Designing a minibinder for a streptococcal DUF6287 protein

The binder covers a patch of beta strands and adjoining loops on a DUF6287 domain-containing protein from Streptococcus. The patch includes a loop rich in glycine, alanine and proline, a pair of phenylalanines, and several glutamines and charged residues. All structures and changes in binding described here come from computation, not experiment.

Target sequence: MASEQTSSGDLNIDQILNGDYTSLAGTWKNGRGQTFEFSDEGMLEGMNISSPRESSYGTVTLACGAANGAPGGFAIEVYPTGVKNPKGDHSDSSQTRLIAGQQFIDFPAEAYYYRE

Starting binder, 85 residues: SLKKELYELLKRELSKEVEKAKKKAKESEDAEERYKRRKKDFEKFKKLKDSNISNKTFYYIFKSLALAFNVDNSDFLKLLKKLKQ

Modelled complex:
């Protein structure tokens, strides 16, 4: 069975939706100095990823958390270029970026993670 | 100690967020569910006080909690980076 591959800039959305996170590889950094590190194999450093879901407006959310049973699970929302946060968008949407949290809101510019 | 400072700073920030969620819980069933989830996470967090866990485990749990609650406290984030080295 073949699946249609969808890409937006340096991301492979179809692969992400199928649990292949290799197009996220590298370091992503926000304006507060926080980072996410994805290995070349798509493994998030120190945290688990599961349950990729596509939104109605063109992003993908990933369920994330520390070790099994740890408190504070959250989601990463992946924004391809040109796709904006419908709650309000203070990011540079000409670039791929990530946001993280339990509740998605109008985040300040410095909360968005960009490739380093 | 660094872990004790991180614990107290995060406790203060999480407590603020739980109170915000509690006040909003009356507004909808979704808001009540969010409050219950945050309260549950906060209770689990408090059980980590003086726990005998590795620096690596401590770092990722506290990072995950800060992300979950949208904690942007600069003193906390700076101290957390020191723990990872």
């Amino acid at each position: 069975m073949a699946s249609e591959q969808t890409s937006s800039g340096d991301l492979n959305i179809d692969q992400i939706l199928n649990g292949d996170y290799t197009s996220l590889a590298g370091t992503w950094k926000n304006g507060r100095g926080q980072t996410f590190e994805f290995s070349d194999e798509g493994m998030l450093e120190g945290m688990n990823i599961s349950s990729p879901r596509e939104s109605s407006y063109g992003t993908v959310t990933l369920a994330c958390g520390a070790a099994n049973g740890a408190p504070g699970g959250f989601a990463i929302e992946v924004y391809p270029t040109g796709v904006k946060n419908p709650k309000g968008d203070h990011s540079d949407s000409s670039q791929t970026r990530l946001i993280a949290g339990q509740q998605f809101i109008d985040f300040p510019a410095e909360a968005y993670y960009y490739r380093e | 100690s660094l872990k004790k400072e991180l614990y107290e700073l995060l406790k203060r920030e999480l407590s603020k967020e739980v109170e915000k969620a509690k006040k909003k819980a009356k507004e909808s069933e979704d808001a009540e569910e969010r409050y219950k989830r945050r309260k549950k996470d906060f209770e689990k967090f408090k059980k980590l006080k003086d726990s005998n866990i590795s620096n690596k485990t401590f770092y990722y749990i506290f990072k995950s909690l800060a992300l979950a609650f949208n904690v942007d406290n600069s003193d906390f984030l700076k101290l957390l980076k020191k723990l990872k080295q």

Binder helix 2 lies along target P71 to G73, Q102 and Q103. Helix 3 crosses target T35, F36, E45 to M47 and P71 to F74, while helix 4 reaches target Q34. Every edit is made in the binder, and each variant is compared with the baseline, the best design so far.

1. The first variant combines R to D at position 38 with L to Y at position 77, and is a far poorer predicted binder. In the baseline, binder R38 in helix 2 grazes target Q102, and binder L77 in helix 4 rests against target Q34. The variant cannot be placed reliably on the target, so the charge reversal and the added bulk cannot be judged separately. Neither edit is kept.

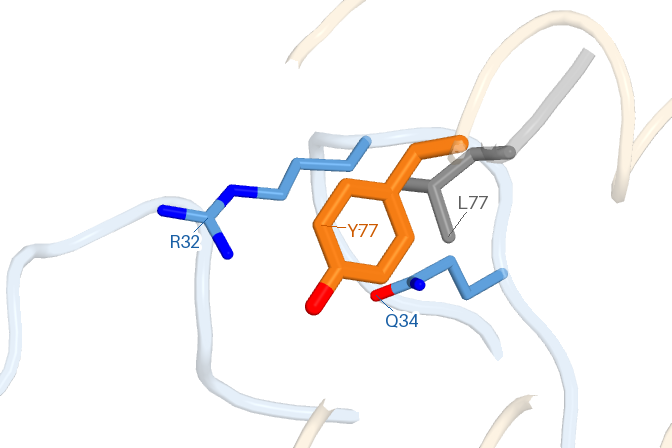
L to Y at binder position 77 near target R32 and Q34, with the old side chain in gray, the new one in orange and target residues in blue. These views use one predicted model apiece and draw its polar contacts as dashes; some don't hold up in repeat predictions, and the text doesn't count them.

2. Y to N at position 60, together with L to Y at position 77, is expected to hurt greatly. From helix 3, binder Y60 hydrogen-bonds to target E45 and lies across E45, G46 and M47, whereas the shorter asparagine reaches only G46. Binder Y77 still meets target Q34. Both variants containing Y77 fare badly, which casts suspicion on the ring without isolating it. The baseline stands.

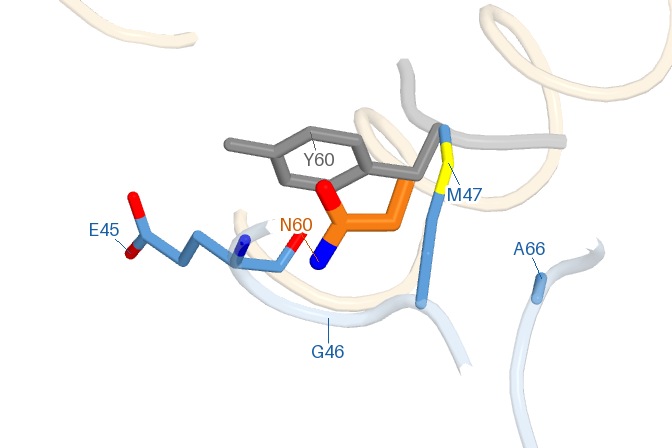
Y to N at binder position 60, beside target E45, G46, M47 and A66.

3. R to L at position 34, in helix 2, gives a better predicted binder. Both side chains lie against target Q103, but new hydrogen bonds appear nearby: binder R38 to target Q102, binder A68 to Q102 through their backbones, and binder N70 to the backbone of target A100. A compact, uncharged leucine may let the binder settle closer to these residues. This variant becomes the baseline.

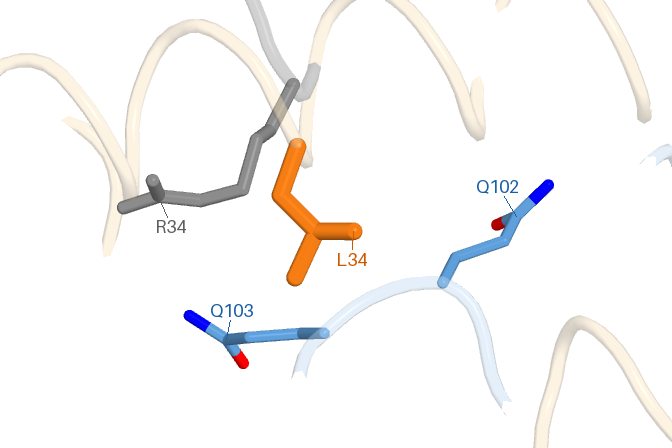
R to L at binder position 34, beside target Q102 and Q103.

4. With K to R at position 63 and N to Y at position 70, the predicted effect is strongly negative. In helix 3, binder R63 keeps the lysine's contacts with target M47 and the T35 backbone, and adds F36. In the following loop, binder Y70 trades the hydrogen bond to target A100 for backbone bonds to Q102 and Q103 and packing against G101 and F107. However, binder L77 leaves target Q34, and binder K84 loses its salt bridge to target E45. The larger side chains may gain local contacts at the expense of overall fit. Both are dropped.

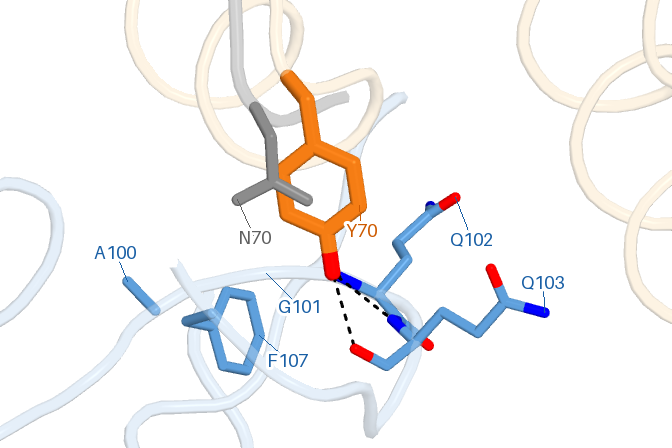
N to Y at binder position 70, with target A100 to Q103 and F107.

5. D to Y at position 41, in helix 2, is expected to hurt severely. Binder D41 touches target P71 and hydrogen-bonds to Q102 and the G72 backbone. The tyrosine lies against P71 and G72 but makes neither bond, and binder R37, A68 and N70 lose their backbone bonds to the target. A small hydrogen-bond acceptor probably suits this spot better than a bulky ring. D41 stays.

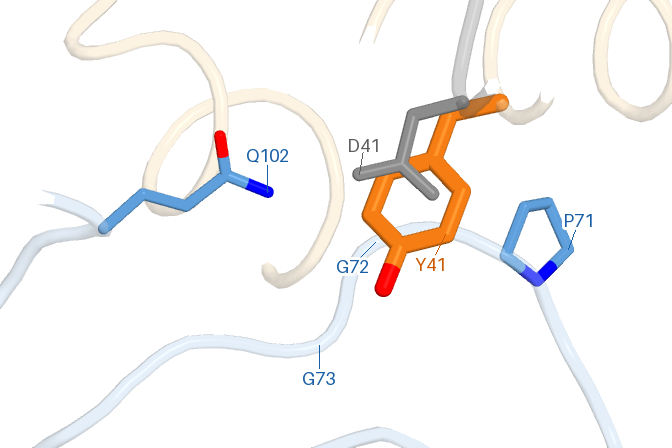
D to Y at binder position 41, with target P71, G72, G73 and Q102.

6. V to H at position 71, in the loop after helix 3, yields a much poorer predicted binder. Either residue only brushes target Q34, so direct contacts do not explain the result. Binder Y60 loses target M47, and binder A68 loses its backbone bond to target Q102, suggesting that histidine disturbs the binder's own packing. The valine is retained.

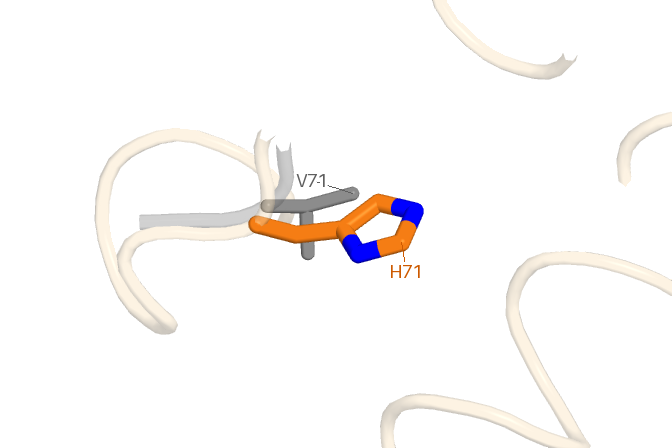
V to H at binder position 71, with no target residue close enough to be drawn.

7. K to S at position 84 leaves predicted binding essentially unchanged. Binder K84, in the tail, forms a salt bridge with target E45, while serine finds no lasting partner. An exposed ion pair on a flexible end often contributes little, because water competes for both charges. The baseline keeps K84.

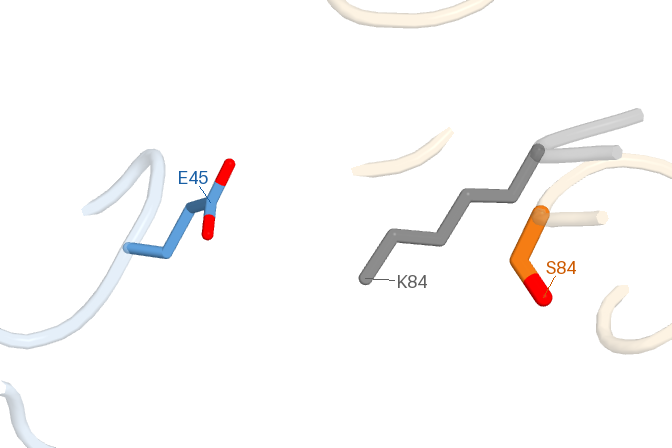
K to S at binder position 84, near target E45.

8. The predicted effect of L to D at position 34 with L to Y at position 67 is large and negative. Binder D34 still touches target Q103. In helix 3, binder Y67 keeps the leucine's contacts with target F36 and F74, adds M47 and hydrogen-bonds to the T35 backbone, while binder K63 loses its own bond there. The ring may crowd its neighbor, or the new charge at 34 may undo the benefit of leucine. Neither edit is carried forward.

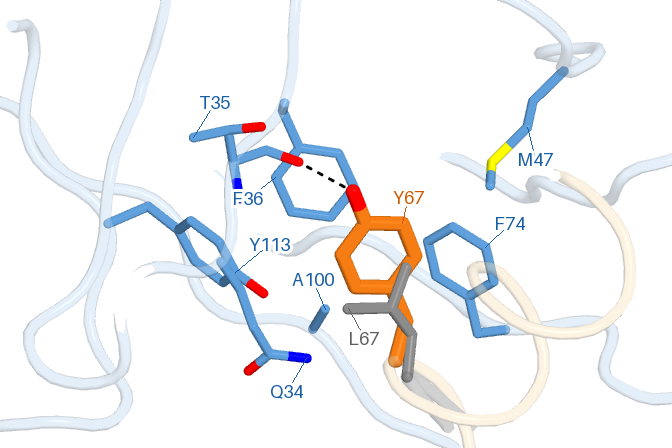
L to Y at binder position 67, among target T35, F36, M47 and F74.

9. K to L at position 63 and L to N at position 67 together make a far poorer predicted binder. The binder shifts on the target. Its L63 meets target Q34 in place of T35 and M47, and its N67 leaves target F36 and F74 to hydrogen-bond with R32 and Y113. Binder R37 loses target G73 and Q102, and new contacts from binder L48 and K56 apparently do not compensate. Swapping the polar and nonpolar character of these sites may misalign helix 3. The baseline is unchanged.

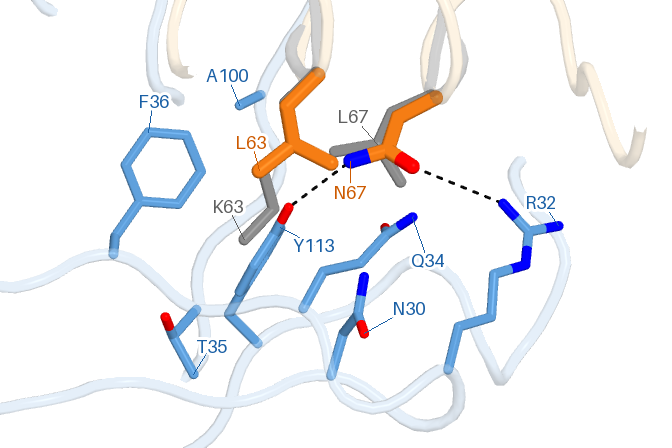
L to N at binder position 67 and K to L at 63, with the old binder laid onto the new pose near target R32, Q34, T35, F36 and Y113.

10. L to T at position 67, paired with L to I at position 77, is expected to help. Binder T67 gives up target F36, keeps F74 and gains A100, while binder I77 reaches target R32 as well as Q34. Binder K63 gains a salt bridge to target E37 and binder K81 meets target G33, although binder Y60 loses target M47. The two beta-branched side chains may seat helices 3 and 4 more snugly on the strands, but neither can be credited alone. Both enter the baseline.

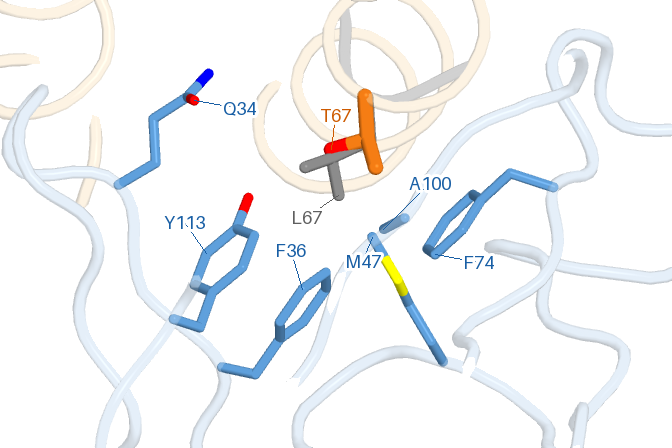
L to T at binder position 67, with target F36, M47, F74 and A100.

11. Y to N at position 60 with I to L at position 61, both in helix 3, has a neutral predicted effect. Binder N60 loses target E45 and keeps G46. Binder L61 only skims target A66, A70 and P71, where isoleucine sat firmly against the latter two. Binder S64 moves from target F74 to M47, and binder K84 replaces K63 as the partner of target E37. The tyrosine seems dispensable here, adding to the suspicion of Y77 in variant 2, although the baselines differ. Neither edit is adopted.

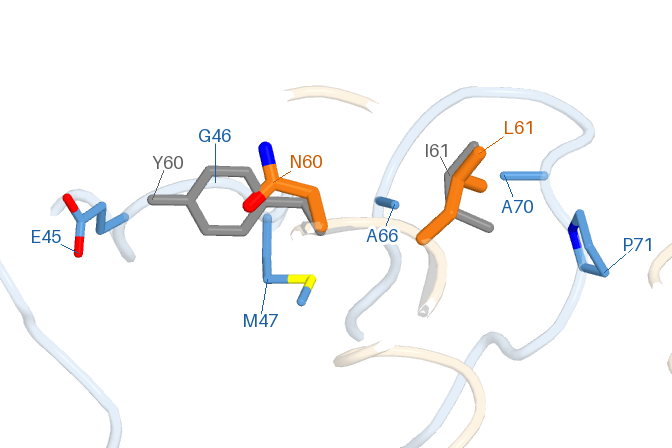
Y to N at binder position 60 and I to L at 61, with target E45 to M47, A66, A70 and P71.

12. L to Y at position 65, in helix 3, is expected to hurt substantially. Both residues lie against target P71 and G72, but binder D41 now loses its hold on that same pair, and the salt bridge from binder K63 to target E37 breaks. New salt bridges form from binder K56 to target E45 and binder D72 to target R32. The larger ring probably pushes helix 2 off the target loop. L65 remains.

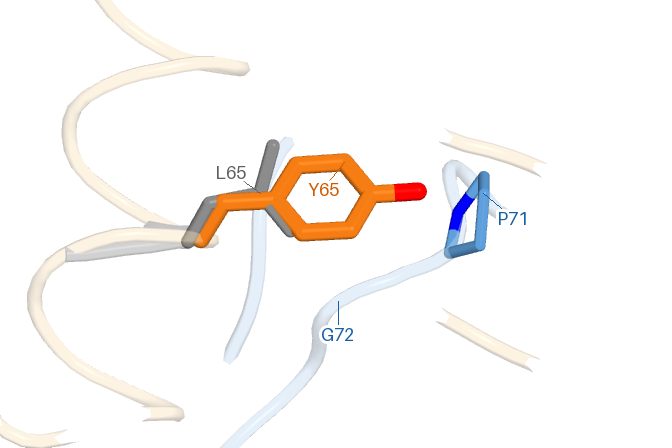
L to Y at binder position 65, against target P71 and G72.

13. R to H at position 37 plus L to P at position 65 produces a much poorer predicted binder. In the baseline, binder R37 in helix 2 touches target Q102 and hydrogen-bonds to the G73 backbone, and binder L65 covers target P71 and G72. No dependable bound arrangement emerges for the variant. Proline lacks the backbone NH that a helix needs, making it the likelier cause, though it is not tested alone. Both edits are discarded.

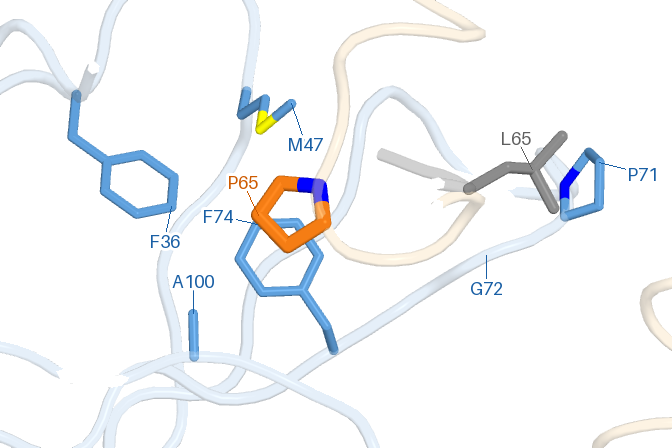
L to P at binder position 65, with the variant laid onto the earlier design's pose near target P71, G72 and F74.

14. R to K at position 12 is expected to make little difference. This helix 1 position has no sustained contact with the target before or after, and the edit preserves the positive charge. The baseline keeps R12.

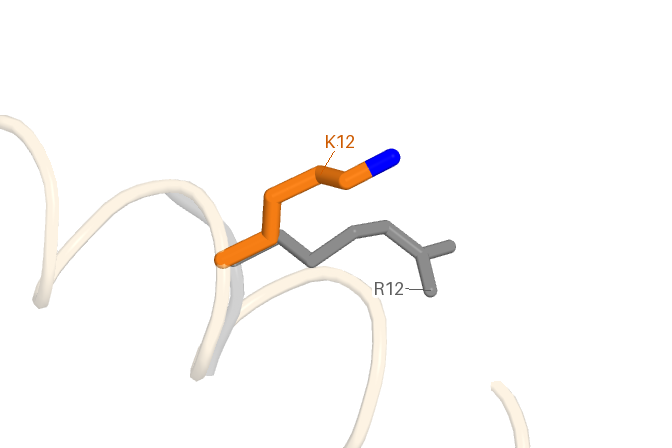
R to K at binder position 12, with no target residue near enough to be shown.

15. For F to D at position 45 with I to T at position 61, the predicted effect is sharply negative. Binder F45 in helix 2 only grazes target P71, while binder I61 rests on target A70 and P71. The variant has no trustworthy placement on the target. Replacing two hydrophobic residues with polar ones, one of them charged, may loosen the packing between helices 2 and 3. Neither is kept.

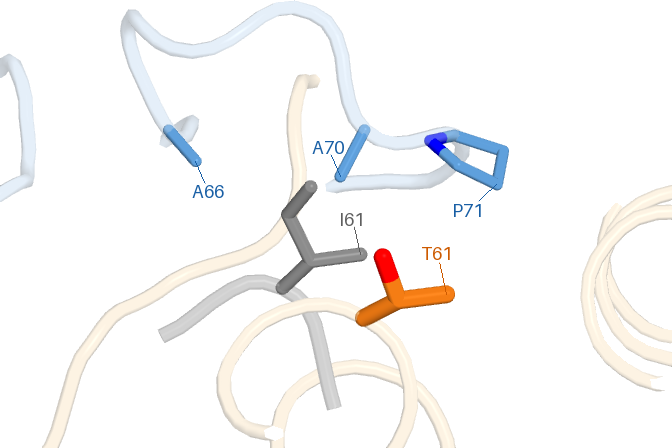
I to T at binder position 61, near target A66, A70 and P71.

16. R to M at position 37 gives neither a better nor a poorer predicted binder. Methionine keeps the contact with target Q102 but cannot make arginine's hydrogen bond to the G73 backbone. The long nonpolar stem therefore seems sufficient, and the loss of this bond in earlier variants probably does not explain their outcomes. R37 stays.

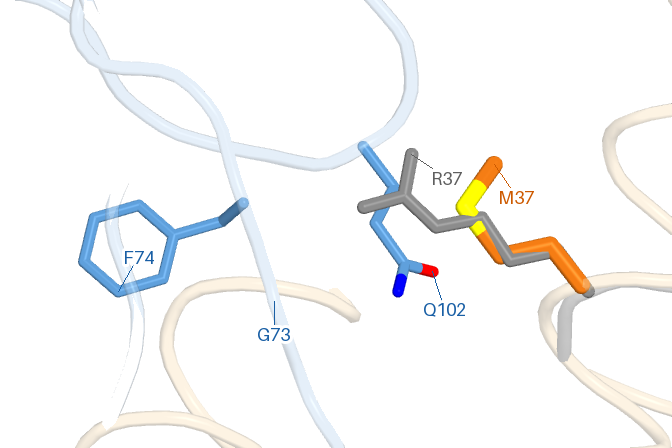
R to M at binder position 37, with target G73, F74 and Q102.

17. K to A at position 44, combined with I to T at position 61, leaves predicted binding about level. Binder A44 in helix 2 still touches target P71, as does binder T61, which loses target A70. Binder Y60 regains target M47, and binder K84 pairs with target E37. Since threonine is tolerated here, D45 is the likelier source of the decline in variant 15. The baseline holds.

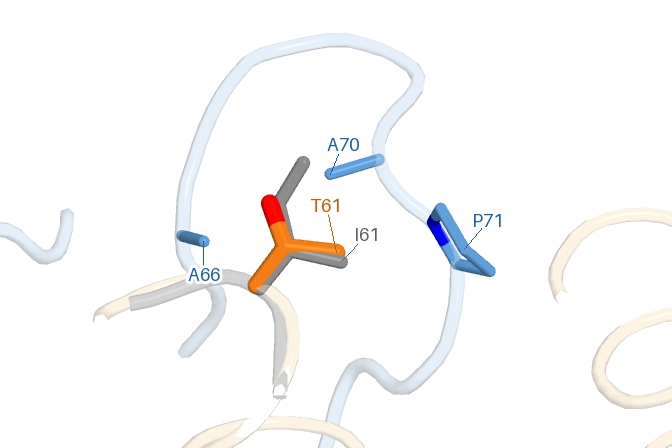
I to T at binder position 61, beside target A66, A70 and P71.

The best design is variant 10, which carries R to L at position 34, L to T at position 67 and L to I at position 77. It is a far better predicted binder than the starting design, and its interface is modelled with confidence.

Final sequence: SLKKELYELLKRELSKEVEKAKKKAKESEDAEELYKRRKKDFEKFKKLKDSNISNKTFYYIFKSLATAFNVDNSDFIKLLKKLKQ

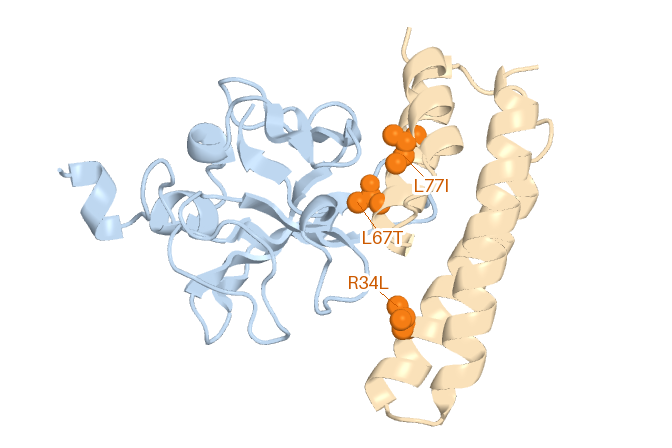
The final complex, with the target in pale blue, the binder in pale orange and the side chains that differ from the start as orange spheres.

The predictions favor a binder that fits closely around target P71 and G72 and hydrogen-bonds to A100 and Q102. On the binder, this means a small acceptor such as aspartate at 41, an aliphatic leucine at 65, and leucine rather than arginine at 34, beside target Q103. Over the strands, the favored pairing is a small threonine at 67, against target F74 and A100, with isoleucine at 77, against target R32 and Q34. Binder K63, N70, V71 and F45 are best preserved, although only V71 is tested alone.

There is more latitude at binder positions 12, 37, 44, 60, 61 and 84, where the neutral edits suggest that some hydrogen bonds and exposed salt bridges are optional. The predictions disfavor tyrosine at 41 and 65 and histidine at 71. Less directly, they argue against tyrosine at 67, 70 and 77, aspartate at 34, 38 and 45, and proline in helix 3. On this surface, the modelled advantage lies with compact side chains that let the helices sit close to the target.